The surface this nanobody covers is a largely helical, arginine-rich face of a DUF385 domain-containing protein from unclassified Chloroflexota, with hydrophobic patches among the charges and loops at its edge.

Target sequence: MSRPWSRFFRAWYRGLRLIEPLIRAWYRAFGIGNVIEVLVPGRRSGRERAVLLGLLRVDGRRYLGHPNAACAWTRNLDAAGTLELRARGRPPERLAAARLPAGAEREAVIRATWRQHPFPGDLLYRLARGHVRAGGVFYRLETSPAAGDAPGAAALTAGAPGP

Starting nanobody: QVQLQESGGGLVQPGGSLRLSCAASGDFDSIDDVGWYRQAPGHQRELVAVKVEDGKEYYTESVKGRFTISRDNARKMVYLQMNSLKPEDTAVYYCNAEGLVLRGYLYRIVDYWGQGTQVTVSS

Structure prediction before any mutation:
């Protein structure tokens, strides 16, 4: 069941990459719905990797997701544990990211995908909801008192929660 | 096209049980997901339980093992069995039904909501 959707989403994002400069130009000029720029250190290189992702908002909290079980930015985020949000016209924000386990919080975020993503993303998530529920990956974004770009830069002292 | 009416709320002592019922009228067969939300004073409405189209159930952590959602398509009913109730479960509970309407190449994601039923767990 989920293999056709997994292949579809890989092809879809590969296709979007072909027109990425146009998408980025439009994003910078006008924005695209709930889209935000996210920077995550590459898990091998350590270099910041920029990606445009839809930002989801549920109950005053912010989330990111991907319809397949893994992709490059999710693997990078799992390794780094933190990311930088760059909203248009706002200062950058360093946040921690925690994977959501199965449950009502994850389900509420999945439901937000077809309510908050711009067309055609909202429809694609809605049609693929069985696939997304079964294997999609979602993260809750949290303010971290000492979040850093790389584990060696700040993680040693930032690993403890604030008082 | 679908109307929802909750019943079964009321006042109960801690540790007690209630069964909320949600009666649907209209095209219930077009509904994919059914759920219960709750809203306590000063809080945002939160998803408590959902039963999705393939029959899987998801619960918020604070109610796992105590609440059970069920759906009866023949009677057009959605239920929430609430056991071992706690004062923090006090809220207005709302029934929710969601579906997708396709009209050729046009689509609409539809949400239907009941008016809510009050559940109060006395301290």
């Amino acid at each position: 069941m989920s293999r056709p959707w997994s292949r579809f989403f890989r092809a879809w994002y590969r296709g979007l990459r072909l027109i990425e400069p146009l998408i980025r130009a439009w994003y910078r000029a006008f924005g695209i719905g709930n889209v935000i720029e996210v920077l995550v250190p590459g898990r091998r290189s350590g270099r910041e990797r920029a990606v445009l992702l839809g930002l989801l908002r549920v109950d005053g909290r912010r989330y990111l997701g991907h319809p397949n079980a893994a992709c490059a930015w999710t693997r990078n985020l799992d390794a780094a544990g933190t990311l930088e949000l760059r909203a248009r016209g706002r200062p950058p924000e360093r946040l921690a990211a925690a994977r959501l386990p199965a449950g009502a919080e994850r389900e509420a975020v999945i439901r937000a995908t077809w309510r908050q993503h711009p067309f055609p993303g909202d429809l694609l998530y809605r049609l693929a909801r069985g696939h997304v529920r079964a294997g999609g990956v979602f993260y809750r974004l949290e303010t971290s008192p000492a979040a850093g770009d790389a584990p060696g830069a700040a993680a040693l002292t930032a690993g403890a929660p604030g008082p | 096209q679908v109307q929802l009416q909750e019943s079964g709320g009321g006042l109960v002592q801690p540790g007690g049980s209630l069964r909320l019922s949600c009666a649907a009228s209209g095209d219930f067969d077009s509904i994919d997901d059914v759920g219960w939300y709750r809203q306590a004073p000063g809080h945002q409405r939160e998803l408590v339980a959902v039963k999705v189209e393939d029959g899987k159930e998801y619960y918020t952590e604070s109610v796992k093992g105590r609440f059970t959602i069920s759906r009866d398509n023949a009677r057009k009913m959605v239920y929430l069995q609430m056991n071992s109730l706690k004062p923090e479960d006090t809220a207005v509970y709302y029934c929710n039904a969601e579906g997708l309407v396709l009209r050729g190449y046009l689509y609409r994601i539809v949400d239907y909501w009941g008016q809510g039923t009050q559940v109060t767990v006395s301290s």

Every structure and every change in binding here comes from computation rather than experiment. Residues are numbered sequentially along each chain, without an antibody numbering scheme. Each design is compared with its parent, the best design up to that point.

## Position 99

The binder's Gly99, in CDR3, only grazes the target's Arg126. Is it true that p.Gly99Leu would leave binding unaffected? No, predicted binding rises, and this design becomes the parent. Leucine grazes the same arginine, so the contacts do not explain the gain. Replacing a flexible glycine may steady the loop.

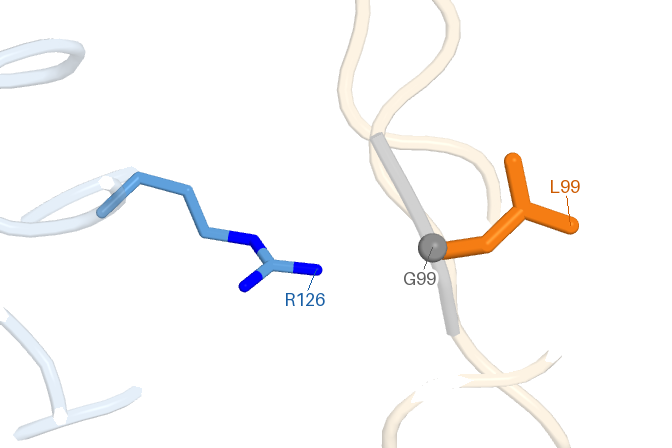
Close-up of p.Gly99Leu by the target's Arg126, with the old side chain gray, the new one orange and target residues blue. The close-ups each come from a single predicted structure, whose polar contacts are dashed; only those that persist from model to model count as bonds in the text.

## Positions 32 and 107

In CDR1, the binder's Asp32 forms salt bridges with the target's Arg126 and Arg129. Its CDR3 Tyr107 lies against the target's Phe119, Asp122 and Leu123, hydrogen-bonding to the aspartate. How would you describe the impact of p.Asp32Glu + p.Tyr107Arg? Strongly negative in the prediction, so the parent stays. Glu32 keeps the bridges, while Arg107 loses contact with Asp122. An added positive charge may suit this face poorly, though neither substitution is tested alone.

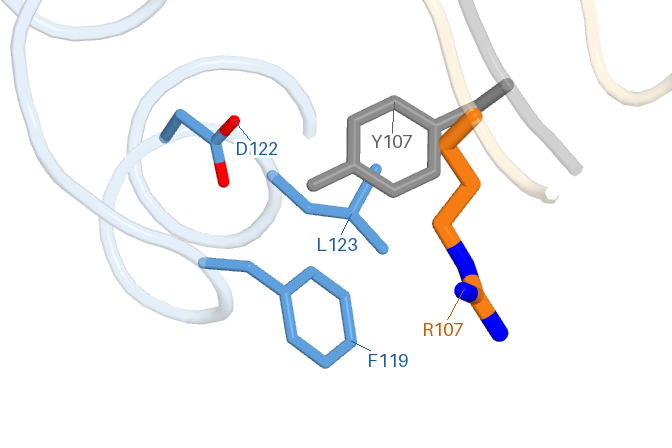
The p.Tyr107Arg substitution beside the target's Phe119, Asp122 and Leu123.

## Position 111

The binder's Asp111, in CDR3, forms salt bridges with the target's Arg111 and Arg115. Would p.Asp111Ser tighten or loosen the grip? Tighten it, the prediction says, and serine is carried forward.

Serine merely brushes Arg115, but the binder's Glu98, Leu100 and Ile109 gain packing against the target's Arg111, Leu123 and Asp122, respectively. The binder's Asp33 loses its bridge to Arg111 yet escapes the like charge of the target's Glu107, and Glu98 gives up a hydrogen bond to the target's Trp114. A small, neutral, polar residue perhaps lets its neighbors settle better.

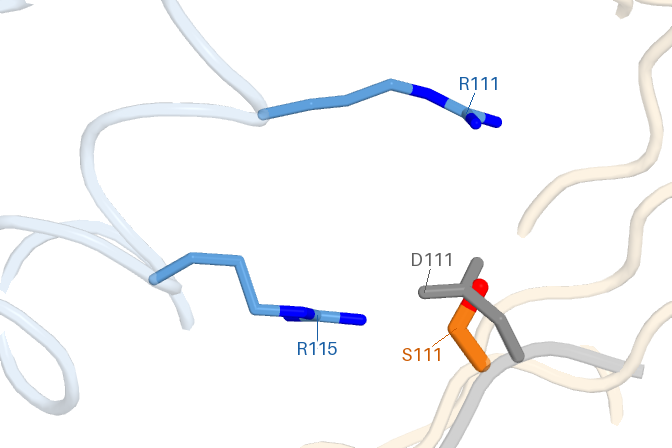
The p.Asp111Ser substitution with the target's Arg111 and Arg115.

## Positions 52 and 53

In CDR2, the binder's Val52 rests against the target's Arg133, and its Glu53 forms a salt bridge with the target's Arg129. Is it true that p.Val52Arg + p.Glu53Asp would make no difference? No, predicted binding drops sharply, and both are discarded. No reliable pose emerges. Arginine could repel Arg133, and the shorter aspartate could fall short of Arg129.

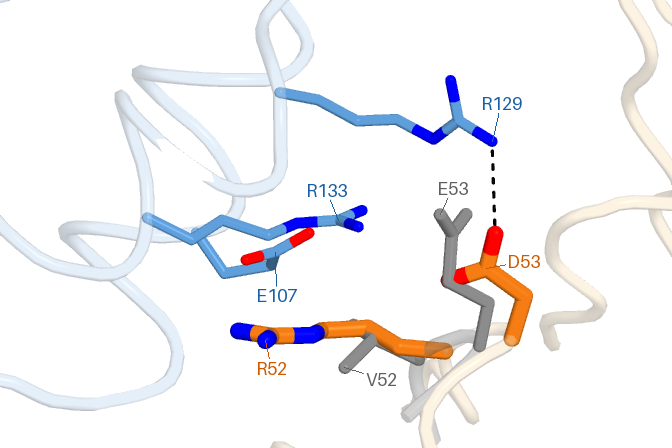
The pair p.Val52Arg + p.Glu53Asp near the target's Glu107, Arg129 and Arg133.

## Position 109

The binder's Ile109, in CDR3, nestles against the target's Trp114, Arg115, Asp122 and Arg126. What impact would you expect from p.Ile109Pro? A very negative one is predicted, and the parent stands. Proline keeps only Trp114 and Arg115. The binder's Leu100 also leaves the target's Leu123, and its Tyr107 loses the target's Phe119 and the hydrogen bond to Asp122. Proline restricts the backbone, apparently in a way this particular loop sequence accommodates poorly.

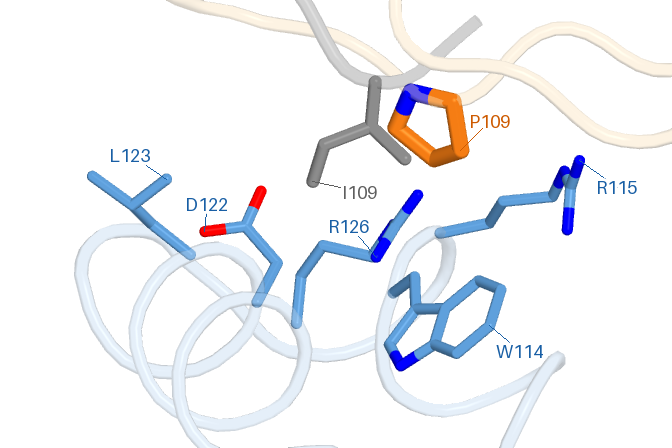
The p.Ile109Pro substitution among the target's Trp114, Arg115, Asp122, Leu123 and Arg126.

## Positions 52 and 107

The binder's Val52 touches the target's Arg133, while its Tyr107 contacts the target's Phe119, Asp122 and Leu123. Would p.Val52Lys + p.Tyr107Phe strengthen or weaken the hold? Weaken it greatly, by prediction, so neither is kept. The binder cannot be placed with confidence. Lysine brings positive charge toward Arg133, and phenylalanine lacks the hydroxyl that could bond to Asp122; either might be responsible.

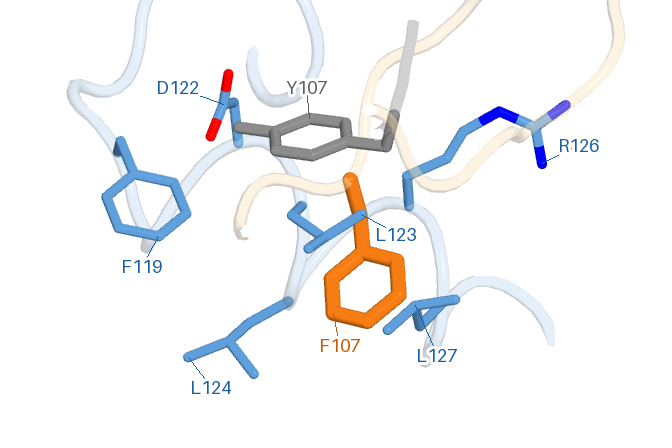
The p.Tyr107Phe substitution, overlaid on the earlier pose, with the target's Phe119, Asp122, Leu123 and Arg126.

## Positions 58 and 110

The binder's Tyr58, in CDR2, lies over the target's Gly103 and Glu107, and its CDR3 Val110 skims the target's Arg115. Is it true that binding would be indifferent to p.Tyr58Asn + p.Val110Leu? No, it is computed to fall steeply, and the parent remains. The pose is uncertain. Asparagine may be too small to replace the ring, but the two effects cannot be separated.

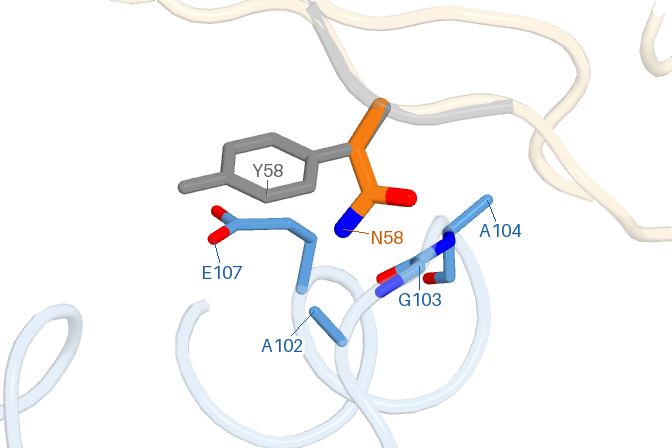
The p.Tyr58Asn substitution, overlaid on the earlier pose, by the target's Ala102, Gly103, Ala104 and Glu107.

## Position 58

How would you describe the impact of p.Tyr58Leu alone, replacing the binder's ring over the target's Gly103 and Glu107? Heavily negative, the prediction suggests, so tyrosine stays. Again there is no dependable pose. Glycine leaves the target's backbone exposed, and a flat ring probably covers it better than either leucine or asparagine.

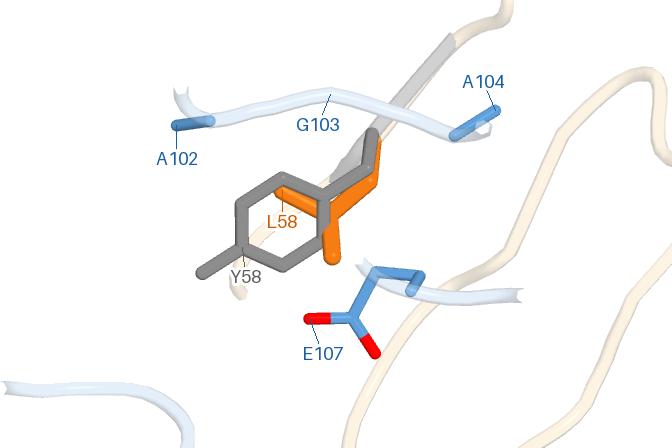
The p.Tyr58Leu substitution, overlaid on the earlier pose, by the target's Ala102, Gly103, Ala104 and Glu107.

## Position 100

The binder's Leu100, in CDR3, sits against the target's Leu123 and Arg126. Would p.Leu100Ile tighten or loosen the grip? Loosen it considerably in the model, and the parent is retained. Isoleucine trades Leu123 for the target's Arg129. The binder's Asp32 loses its bridges to Arg126 and Arg129, and its Glu98 comes off the target's Trp114. Branching nearer the backbone may shift the loop, with too little compensation in this parent.

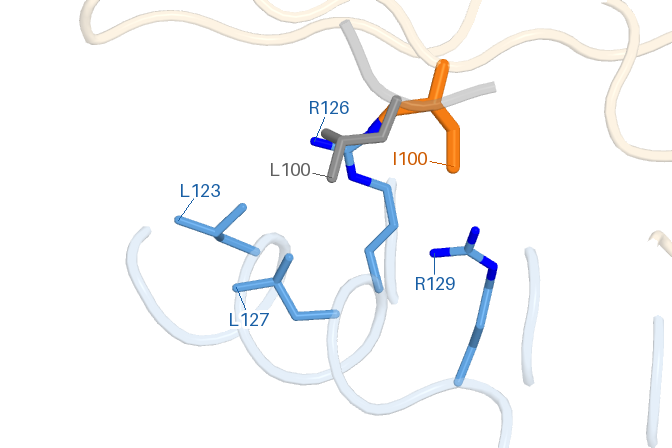
The p.Leu100Ile substitution with the target's Leu123, Arg126, Leu127 and Arg129.

## Positions 110 and 111

The binder's Val110 and Ser111 both touch the target's Arg115 only lightly. Is it true that p.Val110Asp + p.Ser111Leu would leave binding as it is? No, a large drop is predicted, and the pair is set aside. Asp110 finds no lasting partner. Leu111 packs against Arg115, while the binder's Glu98 loses its salt bridges to the target's Arg111 and Arg115. Leucine's bulk may disturb this polar cluster, though aspartate could contribute.

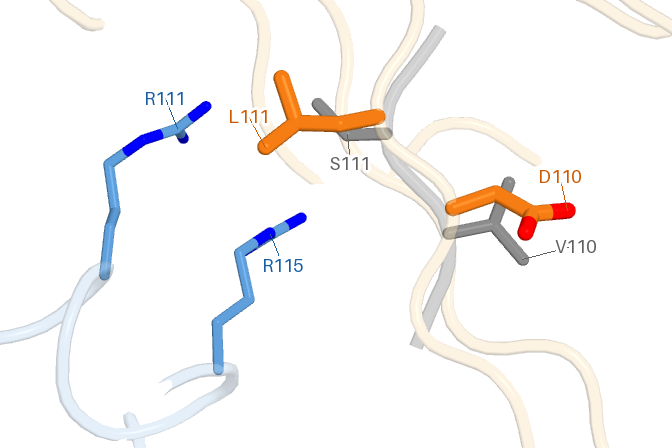
The pair p.Val110Asp + p.Ser111Leu near the target's Arg111 and Arg115.

## Positions 100 and 109

The binder's Leu100 contacts the target's Leu123 and Arg126, and its Ile109 contacts the target's Trp114, Arg115, Asp122 and Arg126. How would you describe the impact of p.Leu100Ile + p.Ile109Pro together? Positive, according to the prediction, and this design becomes the parent.

Ile100 now packs against Trp114, Arg126 and the target's Arg129, with Pro109 against Trp114 and Arg126. The backbones of the binder's Ile100 and Tyr107 hydrogen-bond to Arg126. As with isoleucine alone, the binder's Asp32 loses its bridges and its Glu98 leaves Trp114. Each substitution is predicted to be very harmful separately, so together they probably support a different loop shape that repays those losses.

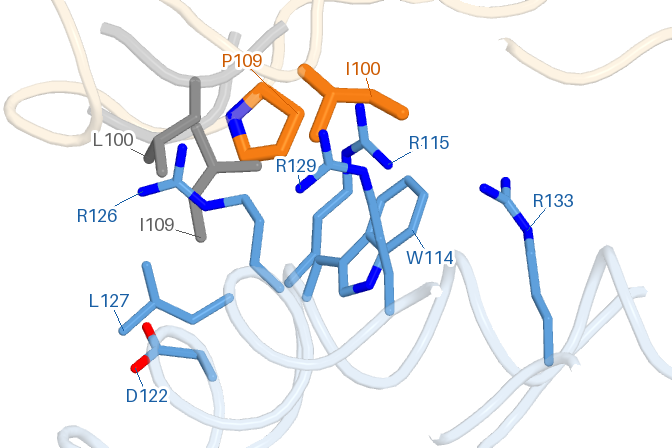
The pair p.Leu100Ile + p.Ile109Pro among target residues including Trp114, Arg126 and Arg129.

## Position 105

The binder's Tyr105, in CDR3, lies against the target's Leu123, Arg126 and Leu127, hydrogen-bonding to the target's Arg129 and, through its backbone, to Arg126. Would p.Tyr105Trp tighten or loosen the grip? Likely neither: predicted binding is about the same, and the parent stays. Tryptophan exchanges all those contacts for packing against the target's Phe119. Aromatic contact might compensate, but the contacts alone do not explain so little change.

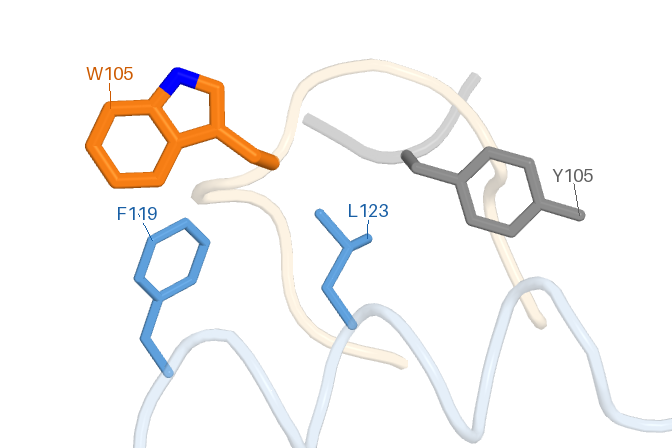
The p.Tyr105Trp substitution, with the old binder overlaid on the new pose, by the target's Phe119 and Leu123.

## Positions 100 and 105

The binder's Ile100 touches the target's Trp114, Arg126 and Arg129, and its Tyr105 covers the patch around the target's Leu127. Is it true that p.Ile100Leu + p.Tyr105Trp would have no effect? No, modelled binding falls a long way, and neither is adopted. Leu100 retains only packing against Arg126, and Trp105 has no stable contact. Salt bridges break between the binder's Glu53 and the target's Arg133, and between the binder's Glu98 and the target's Arg111. Since tryptophan alone is tolerated, leucine is the likelier cause, again pairing poorly with the binder's Pro109.

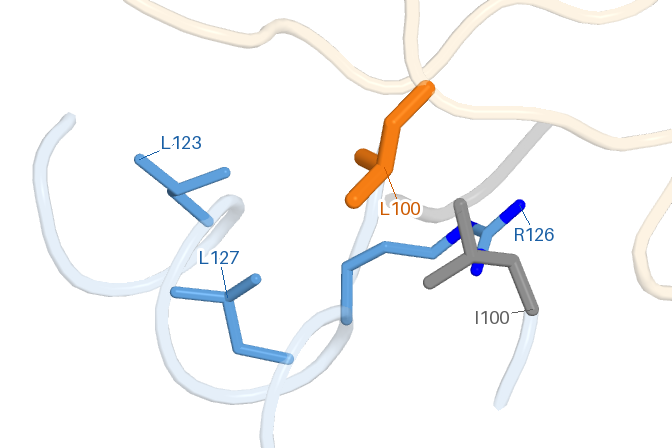
The p.Ile100Leu substitution, with the old binder overlaid on the new pose, by the target's Leu123, Arg126 and Leu127.

## Positions 52 and 108

The binder's Val52 meets the target's Arg133, and its CDR3 Arg108 brushes the target's Arg115 and Arg126. What impact would p.Val52Ile + p.Arg108Glu have? A severely negative one, as computed, leaving the parent in place. Although an acid seems suited to these arginines, no trustworthy pose results. Isoleucine might crowd the site or the charge reversal might unsettle the loop; the cause remains open.

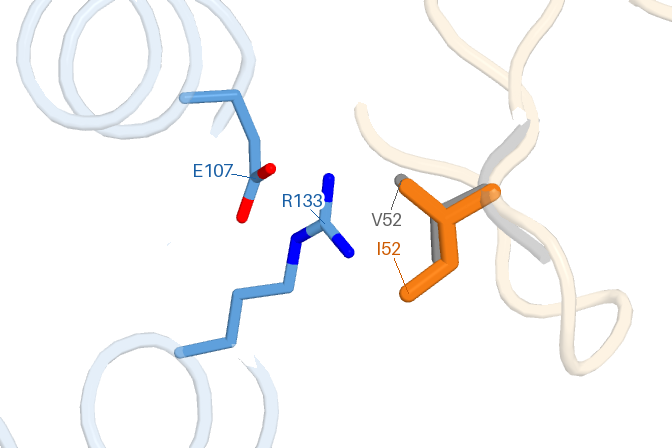
The p.Val52Ile substitution, overlaid on the earlier pose, with the target's Glu107 and Arg133.

## Positions 33 and 101

The binder's Asp33, in CDR1, forms a salt bridge with the target's Arg133, while its CDR3 Val101 just reaches the target's Arg129. Would p.Asp33Ser + p.Val101Ala firm up or slacken the hold? Slacken it greatly, the prediction indicates, so both are dropped. The binder's placement is unresolved. Removing the acid is a plausible cause, though valine may also support the loop.

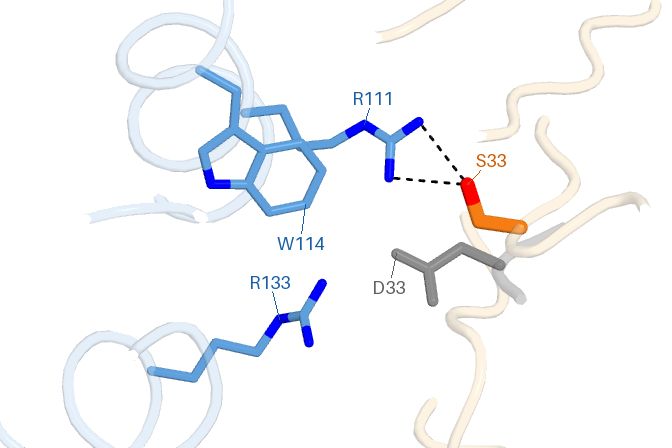
The p.Asp33Ser substitution near the target's Arg111, Trp114 and Arg133.

## Position 111 again

In the current parent, the binder's Ser111 hydrogen-bonds to the target's Arg115. Is it true that p.Ser111Leu alone would leave binding unaffected? No, predicted binding drops markedly, and serine stays. Leucine only grazes Arg115. The target's Arg111 gains a bridge to the binder's Asp33 but loses hydrogen bonds to the binder's Tyr37 and Asn96 and packing with its Glu98. A bulky nonpolar residue again seems to disrupt this network.

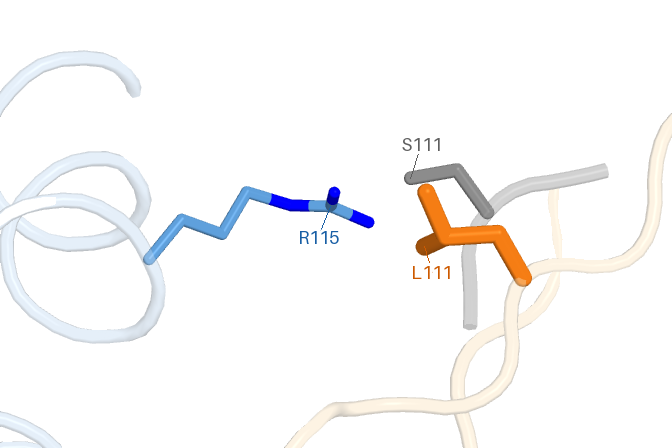
The p.Ser111Leu substitution beside the target's Arg115.

## Positions 59 and 109

The binder's Tyr59, in CDR2, makes a backbone-to-backbone hydrogen bond with the target's Ala104, and its Pro109 rests against the target's Trp114 and Arg126. How would you describe the impact of p.Tyr59Ile + p.Pro109Lys? Deeply negative in the prediction, and the parent holds. No convincing pose is found. Isoleucine could still make a backbone bond, so suspicion falls, without proof, on lysine, which frees the loop and adds positive charge among arginines.

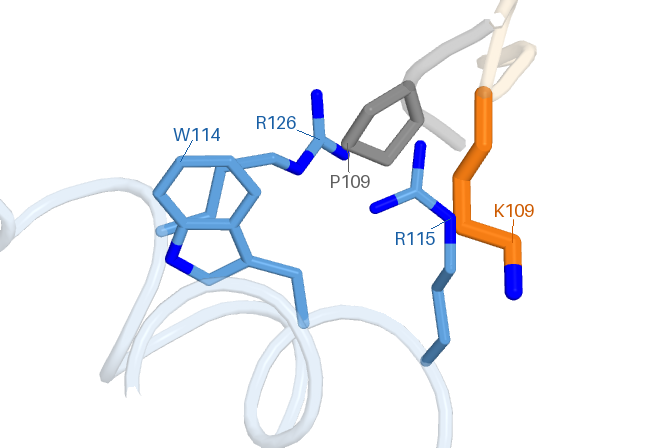
The p.Pro109Lys substitution, overlaid on the earlier pose, with the target's Trp114, Arg115 and Arg126.

## What this target wants

The best design overall carries p.Gly99Leu + p.Leu100Ile + p.Ile109Pro + p.Asp111Ser. It is predicted to bind far better than the starting nanobody, with a confidently modelled interface.

Final sequence: QVQLQESGGGLVQPGGSLRLSCAASGDFDSIDDVGWYRQAPGHQRELVAVKVEDGKEYYTESVKGRFTISRDNARKMVYLQMNSLKPEDTAVYYCNAELIVLRGYLYRPVSYWGQGTQVTVSS

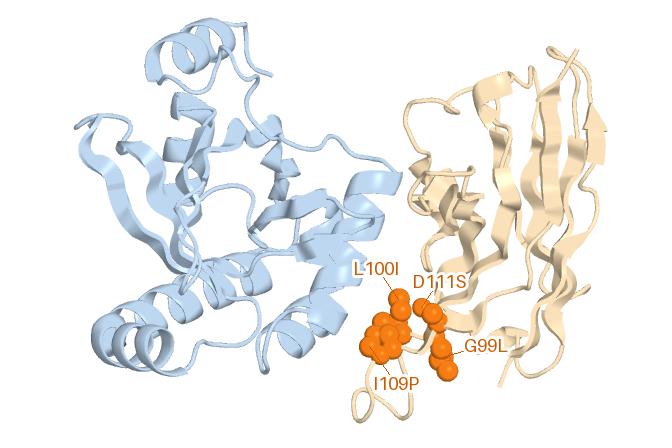
The whole final complex, with the target pale blue, the binder pale orange and side chains that differ from the start as orange spheres.

The predictions favor a CDR3 shaped around the target's Trp114 and Arg126. In the binder, that means leucine at 99, isoleucine at 100 together with proline at 109, and backbone hydrogen bonds to Arg126 from positions 100, 105 and 107. Binder position 105 accepts tyrosine or tryptophan, while 111 does best with small, polar serine.

The favored design meets the target's arginines with selected acids: its Asp33 and Glu53 pair with Arg133, Glu53 also with Arg129, and Glu98 with Arg111 and Arg115. The binder's Tyr37 and Asn96 hydrogen-bond to Arg111. At the edge, its Tyr58 covers the target's Gly103 and Glu107, alongside untested packing from the binder's Gln44, Leu47 and Val50.

The predictions argue against losing the ring at binder position 58, placing leucine at 111, or separating Ile100 from Pro109. More tentatively, since these come only from paired substitutions, they discourage replacing the binder's Val52 or adding positive charge at 52, 107 or 109. Even on this basic surface, an extra salt bridge can be worth less than a well-fitting loop.